How can a small protein cover an oily patch ringed by charges? This site on ADP-ribosylation factor from Entamoeba sets leucine, valine and phenylalanine side chains beside lysines, an aspartate and exposed loop backbone. A binder has to bury the nonpolar surface while leaving the polar groups with partners or water.

Target sequence: MFSLAKEVVSLCKKKPNPSLKIMIVGIDGAGKTHFEEYFGSIIGHIPLQEVYEMTTIGVNTKVIQYGGFELSLWDIGGTASFRNVWKRYLNESNCIIYCIDSSNEQRLNEAYDAFTEFKRSDNKDLPVCFVLTKSDQLHPTVDLSVKSFITTQSCVSSIKYFSIKTAHNEIPQVEDIADWCIQHALF

Starting minibinder, 93 residues: SLEELKRKARETIALAKKFLEVIKREGEENYERYKAFFNLLEALAETDPLDVANLLKAMGEFLKRKAKSEEAKALLEKVKENAEKVAEEYASQ

In silico complex, binder last:
């Protein structure tokens, strides 16, 4: 009760809009930055920029007003050498979005291993939303592989996955992701 | 006074719990999660009534999509209005 009460008060810090921090992580090439820009455009009404493929080198932040909350989106670099940095943001975060490139079957195990190693440092049992990016070419074998991996994450008490087609601007899925994150971060 | 603000915050939470009972009858699958959160806010009203008011406002905005009946919508609007009044009265002190 006292520890949980302290965490709830930290959302407000006597500000009119409670603030939630959402980590967006995944290995390099997982579509994290493109997802974050797309998410910000639809949820935050920020003009969509044409995004060329880029690897996030450090930390990109974006602040969005949605559902009565301030959402702070932290897109953290996913190169192998930077993955050890992810754990440093866990204590300040309320929710994890983990991006997996559904078009690149060859790197799925790498993405799973990176998540497993990262989540090992999570003492808060943060809610996890898996986002399968680039699902325009999602094959049944990739879908089954991801579902199987997610079922092995029984230690995560709040878990969900979504498949998105970033080329098609599917608005309801992005709102569903945001709603899920808000709902599960408040526990 | 501070004690009056704490009382108004607790009353607003009680109203929010009435809203939760309505949406429970309407099939809300996350009723227990929302109830647990409002129980926590009730405990915080003694120490942090401004933060409680701001959280009630945010939850009121978030829960708009869960209010399907006119009864639920009316209760939720009253929760949001009362939470705003508590926050405004706190700022005037």
């Amino acid at each position: 009760m006292f520890s949980l009460a302290k965490e709830v008060v930290s959302l407000c810090k006597k500000k009119p809009n409670p603030s939630l921090k959402i980590m967006i992580v995944g290995i390099d090439g997982a579509g994290k930055t493109h997802f974050e820009e797309y998410f910000g455009s639809i949820i935050g009404h920020i003009p969509l920029q044409e995004v060329y493929e880029m690897t996030t080198i450090g930390v990109n932040t974006k602040v969005i007003q949605y559902g009565g909350f301030e959402l702070s989106l932290w897109d953290i670099g996913g190169t192998a050498s930077f993955r050890n940095v992810w754990k440093r943001y866990l204590n300040e975060s309320n929710c994890i979005i983990y991006c997996i490139d559904s078009s690149n079957e060859q790197r799925l195990n790498e993405a799973y291993d990176a998540f497993t190693e990262f989540k090992r440092s999570d003492n808060k049992d943060l809610p996890v939303c898996f986002v399968l990016t680039k699902s325009d070419q999602l094959h049944p074998t990739v879908d089954l592989s991801v579902k199987s991996f997610i079922t092995t994450q029984s230690c995560v008490s709040s878990i969900k996955y979504f498949s998105i087609k970033t080329a098609h601007n599917e608005i309801p899925q992005v709102e569903d992701i945001a709603d899920w994150c808000i709902q599960h971060a408040l526990f | 006074s501070l004690e009056e603000l704490k009382r108004k915050a607790r009353e607003t939470i009680a109203l929010a719990k009435k809203f939760l009972e309505v949406i429970k009858r309407e099939g809300e699958e996350n009723y227990e999660r929302y109830k647990a959160f409002f129980n926590l806010l009730e405990a915080l009203a003694e120490t942090d009534p401004l933060d409680v008011a701001n959280l009630l406002k945010a939850m009121g905005e978030f829960l708009k999509r869960k209010a399907k009946s006119e009864e639920a919508k009316a209760l939720l609007e009253k929760v949001k209005e009362n939470a705003e009044k508590v926050a405004e009265e706190y700022a005037s002190q």

All structures and outcomes here come from computational prediction, and none is confirmed by experiment. Every mutation is in the binder, and each step builds on, and is compared with, the best design so far.

## Step 1: Positions 41, 50 and 79

What do L41F, L50I and V79I do to the starting design?

Result: Predicted affinity falls, and the starting design stays. Binder Leu41 and Leu50 only graze target Val8 and Lys14, respectively, while Val79 in the binder's helix 4 has no lasting contact. The variant cannot be placed reliably on the target, and those sparse contacts do not explain why.

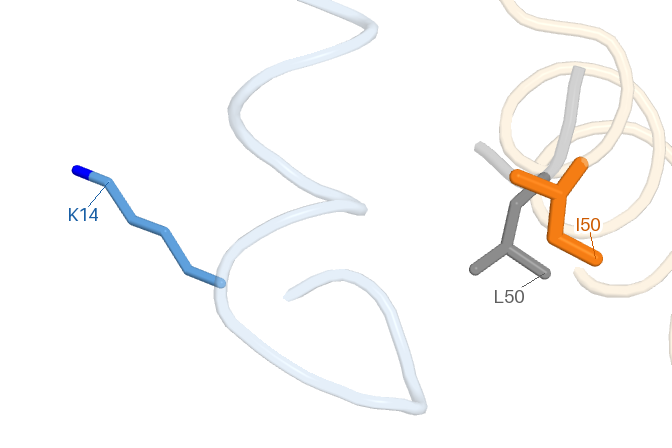
L50I near target Lys14, with the old side chain gray, the new one orange and the target blue. In every panel, a dashed line is a polar contact in that particular model; the discussion ignores those that don't recur across predictions.

## Step 2: Positions 33, 54 and 55

How does the design respond to R33Q, N54Y and L55M?

Result: Predicted affinity rises, and all three are carried forward. In helix 2, binder Gln33 keeps the contact with target Phe187 and adds a hydrogen bond to target Gln183. In helix 3, Tyr54 gives up a hydrogen bond to the target's Lys15 backbone but lies along its Lys14, Lys15 and Pro16. Met55 retains leucine's contacts with target Cys12 and Pro18 and also reaches Leu11 and Phe69. Broader packing may explain the gain, though this step isolates no single mutation.

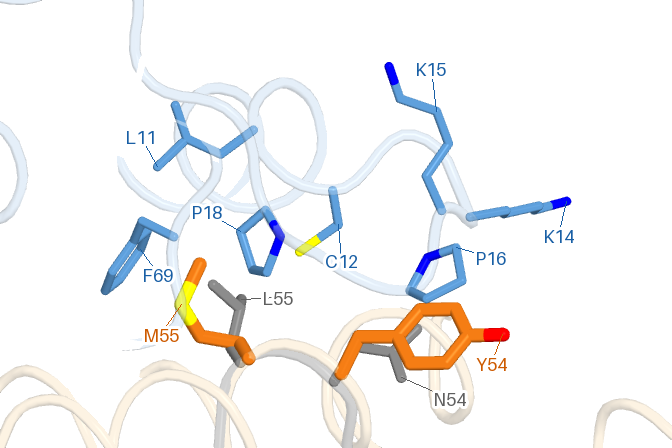
L55M and N54Y with target Leu11, Cys12, Lys14, Lys15, Pro16, Pro18 and Phe69.

## Step 3: Position 54

What happens with Y54R alone?

Result: Predicted affinity decreases, so tyrosine stays. Arginine hydrogen-bonds to the target's Lys15 backbone but lacks tyrosine's contact with Lys14, and binder Asp51 loses its hydrogen bond to that residue's backbone. A looser hold on this loop may be the cost in this design.

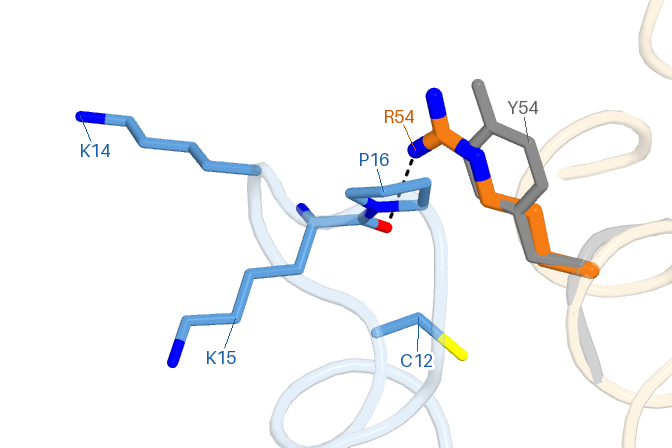
Y54R beside target Cys12, Lys14, Lys15 and Pro16.

## Step 4: Position 33

What does a ring in helix 2, through Q33Y, change?

Result: It is expected to reduce affinity and is dropped. Tyrosine still touches target Phe187 and rests against Gln183, but its hydrogen bond goes to that glutamine's backbone. Neighboring contacts are both gained and lost, leaving no clear cause.

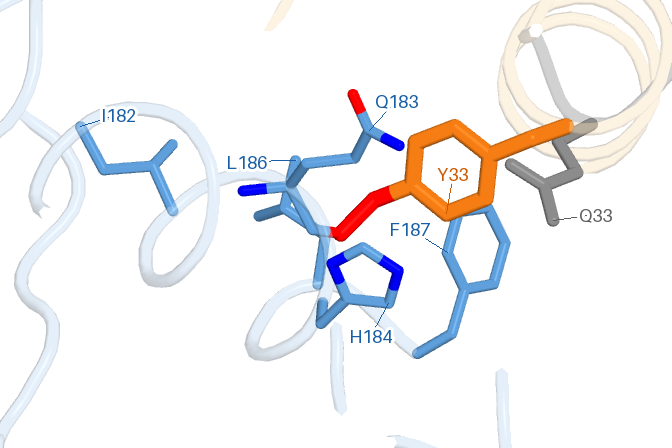
Q33Y among target Ile182, Gln183, His184, Leu186 and Phe187.

## Step 5: Positions 61, 62 and 65

What follows when E61A, F62V and R65A shorten side chains in helix 3?

Result: Predicted affinity falls sharply, and none is kept. Beforehand, binder Glu61 lies against target Gly67 and Gly68, and Phe62 against target Phe69, Ile182 and Gln183. Binder Arg65 hydrogen-bonds to target Tyr66 and forms salt bridges with Asp176 and Asp179. The variant has no dependable bound arrangement, plausibly because packing and charge pairing are removed together.

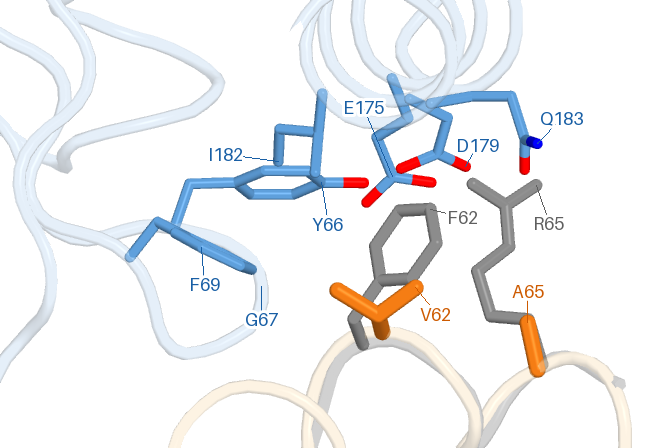
F62V and R65A laid onto the earlier design's pose, near target Tyr66, Phe69, Asp179, Ile182 and Gln183.

## Step 6: Position 62

What is the effect of F62K by itself?

Result: Predicted affinity decreases greatly, so phenylalanine remains. Its ring sits against the target's nonpolar Phe69 and Ile182, and with lysine the binder's placement becomes uncertain. Losing the ring and putting a charge in this oily spot is the likely penalty.

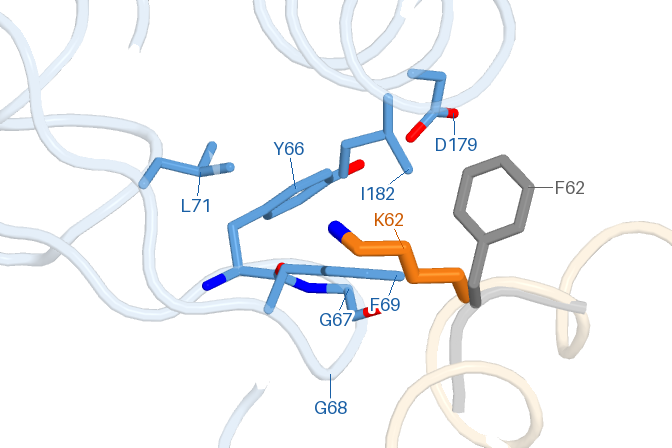
F62K overlaid on the earlier design's pose, with target Tyr66, Phe69, Leu71, Asp179 and Ile182.

## Step 7: Positions 40, 51 and 54

How do L40V, D51H and Y54E fare together?

Result: They are expected to reduce affinity substantially and are set aside. In the best design so far, Leu40 meets target Leu4 and Ala5, Asp51 meets target Cys12 and Lys14, and Tyr54 covers the adjoining loop. No convincing complex emerges for the variant. Disturbing helix and loop contacts at once may outweigh any attraction between glutamate and the target's lysines.

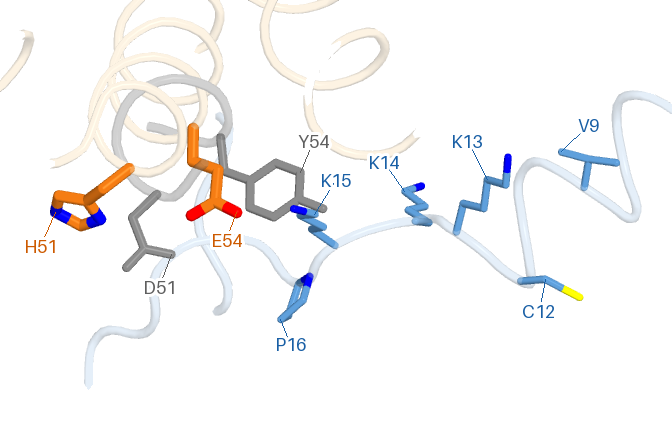
Y54E and D51H with target Val9 and the stretch from Cys12 to Pro16.

## Step 8: Positions 30, 33, 51 and 58

What comes of N30G, Q33F, D51L and A58D?

Result: Predicted affinity falls steeply, and all four are discarded. Binder Asn30 only brushes target Gln183, but Gln33 and Asp51 make hydrogen bonds that nonpolar side chains cannot. Binder Ala58 nestles against target Pro18, Gly68 and Phe69, where aspartate would probably bury a charge. Without a trustworthy model of the complex, these causes remain possibilities.

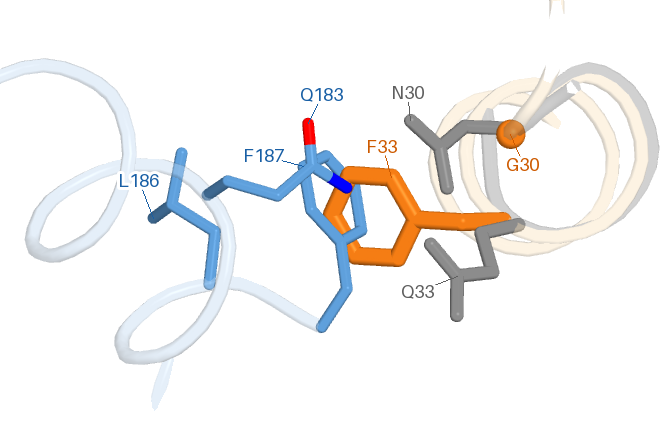
Q33F and N30G placed on the earlier design's pose, beside target Gln183, Leu186 and Phe187.

## Step 9: Position 33

What does Q33R, a return to the starting residue, do?

Result: Predicted affinity increases, and arginine is kept. It trades the hydrogen bond to target Gln183 for one to the backbone of Phe187, while still resting on that residue. Phe187 ends the target chain, which may suit a positive neighbor. The outcome also suggests that the gain in step 2 comes from N54Y, L55M or both.

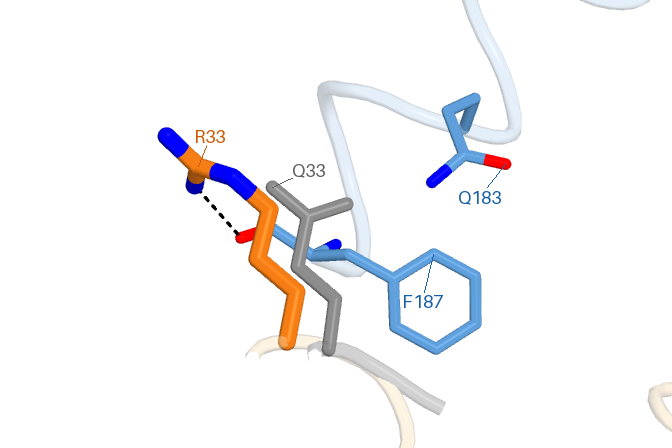
Q33R with target Gln183 and Phe187.

## Step 10: Positions 54, 55 and 84

Where do Y54R, M55L and E84K lead?

Result: A large decrease in predicted affinity rules them out. Binder Arg54 only skims the target loop that tyrosine covers, and Leu55 keeps target Cys12 and Pro18 but misses Leu11 and Phe69. Binder position 84, in helix 4, makes no stable contact either way. Thinner packing at two adjacent positions is a plausible cause.

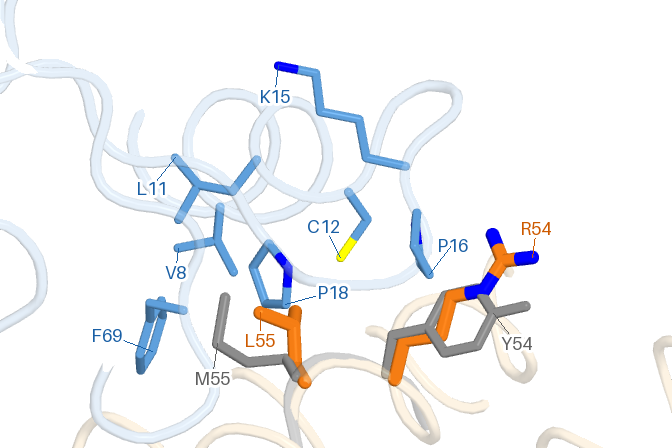
M55L and Y54R near target Leu11, Cys12, Lys15, Pro16, Pro18 and Phe69.

## Step 11: Positions 37, 44 and 48

How do the bulkier side chains of F37W, L44Y and D48L affect the design?

Result: Predicted affinity falls a long way, and they are not retained. Binder Trp37 adds target Leu186 to its contacts with Val8 and Phe187, and Leu48, in a binder loop, presses more fully on target Val9. Binder Tyr44 meets target Ala5 in place of Val8. The contacts do not account for so large a loss.

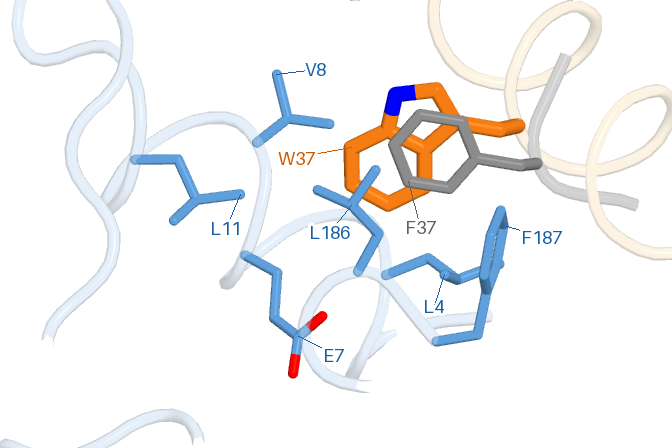
F37W amid target Leu4, Glu7, Val8, Leu11, Leu186 and Phe187.

## Step 12: Positions 19, 36, 38 and 54

What happens when F19W, A36N and F38V accompany Y54R?

Result: The set is expected to enhance affinity and is carried forward. Binder positions 19, in helix 1, and 36 and 38, in helix 2, have no persistent target contact before or after. Arg54 exchanges tyrosine's broad loop coverage for contact with target Lys15 and a hydrogen bond to its backbone. Binder Phe62 and Leu63 now reach target Phe187, and Leu44 reaches target Val9, although other contacts lapse, including that of Met55 with target Phe69. Since Y54R alone is unfavorable in step 3, the other mutations may help indirectly by adjusting how the helices sit.

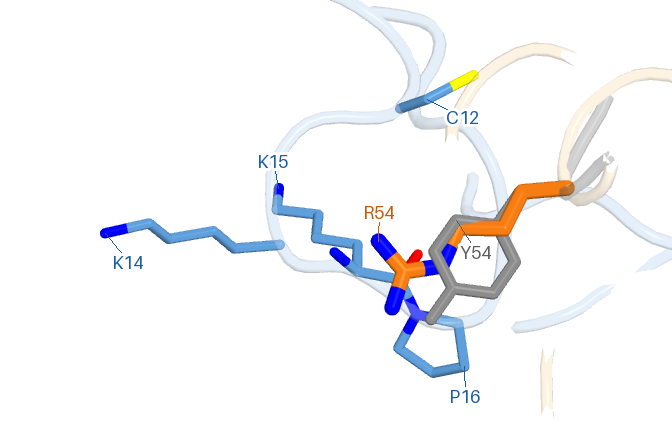
Y54R alongside target Cys12, Lys14, Lys15 and Pro16.

## Step 13: Positions 51, 55 and 57

What do D51V, M55E and K57T do in helix 3?

Result: Predicted affinity decreases sharply, leaving the best design so far unchanged. Binder Asp51 touches target Cys12, Met55 lies against target Leu11, Cys12 and Pro18, and Lys57 scarcely reaches target Pro16 and Asn17. The variant has no credible docked position. A charge in methionine's nonpolar niche is a likely contributor, but it is not tested alone.

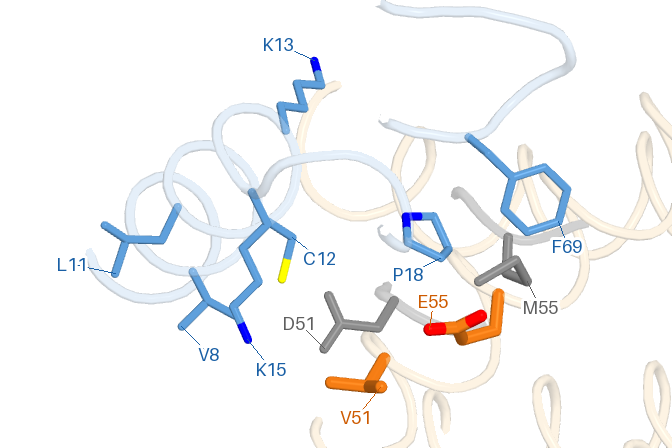
M55E and D51V with target Val8, Leu11, Cys12, Pro18 and Phe69.

## Step 14: Position 33

What does R33P do in helix 2?

Result: Predicted affinity is about the same, and arginine stays. Proline cannot donate the hydrogen bond to the target's Phe187 backbone but still lies against that residue, suggesting that the bond contributes little in this design.

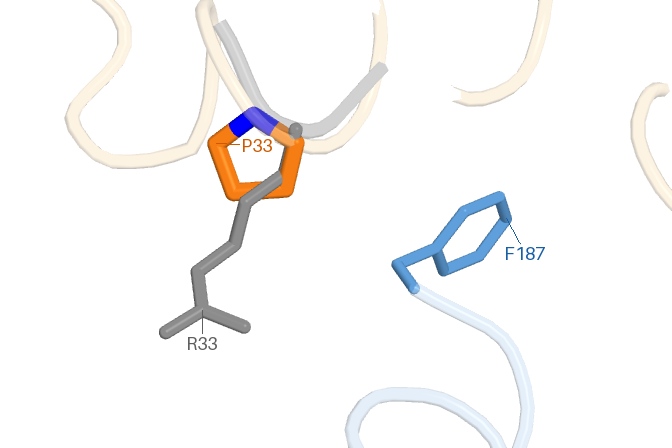
R33P next to target Phe187.

## Step 15: Position 33

And what does R33K do at the same site?

Result: Predicted affinity holds roughly level, so arginine is retained. Lysine also keeps the contact with target Phe187 without the hydrogen bond. Since neutral proline does about as well, positive charge seems optional here.

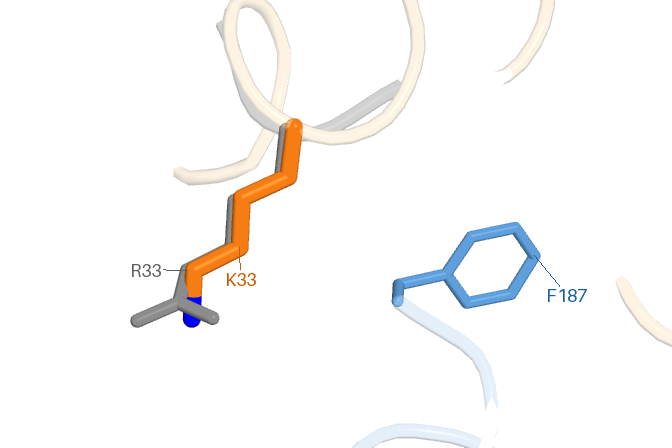
R33K next to target Phe187.

## What the target asks of a binder

The best design overall comes from step 12. It differs from the start by F19W, A36N, F38V, N54R and L55M, and its predicted affinity is much higher.

Final sequence: SLEELKRKARETIALAKKWLEVIKREGEENYERYKNFVNLLEALAETDPLDVARMLKAMGEFLKRKAKSEEAKALLEKVKENAEKVAEEYASQ

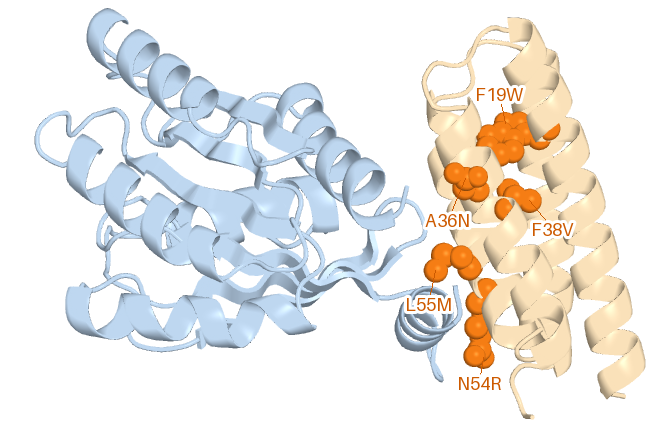
The whole final complex, with the target pale blue, the binder pale orange and side chains that differ from the start as orange spheres.

The predictions favor a nonpolar center on the binder's helix 3. This means a ring at 62 against target Phe69, Ile182 and Phe187, a flexible methionine at 55 against target Leu11, Cys12 and Pro18, and probably a small residue at 58. From helix 2, binder Leu40 and Leu44 cover the target's first helix, while Tyr34 and Phe37 meet target Phe187.

Polar contacts line the modelled rim, where binder Arg65 pairs with target Asp179, and binder Tyr34 and Lys66 hydrogen-bond to target Gln183. Binder position 33 accepts arginine, lysine or proline, with glutamine and tyrosine less favored. Position 54 takes tyrosine or arginine, though arginine features in a gain only alongside changes away from the interface.

The predictions argue most directly against lysine at 62. Combined mutations also caution against acidic residues at 54, 55 or 58, shortening 61, 62 and 65 together, and enlarging 37, 44 and 48 together. Every set that replaces binder Asp51 fares poorly, so it is prudent to keep, although its own contribution is never isolated.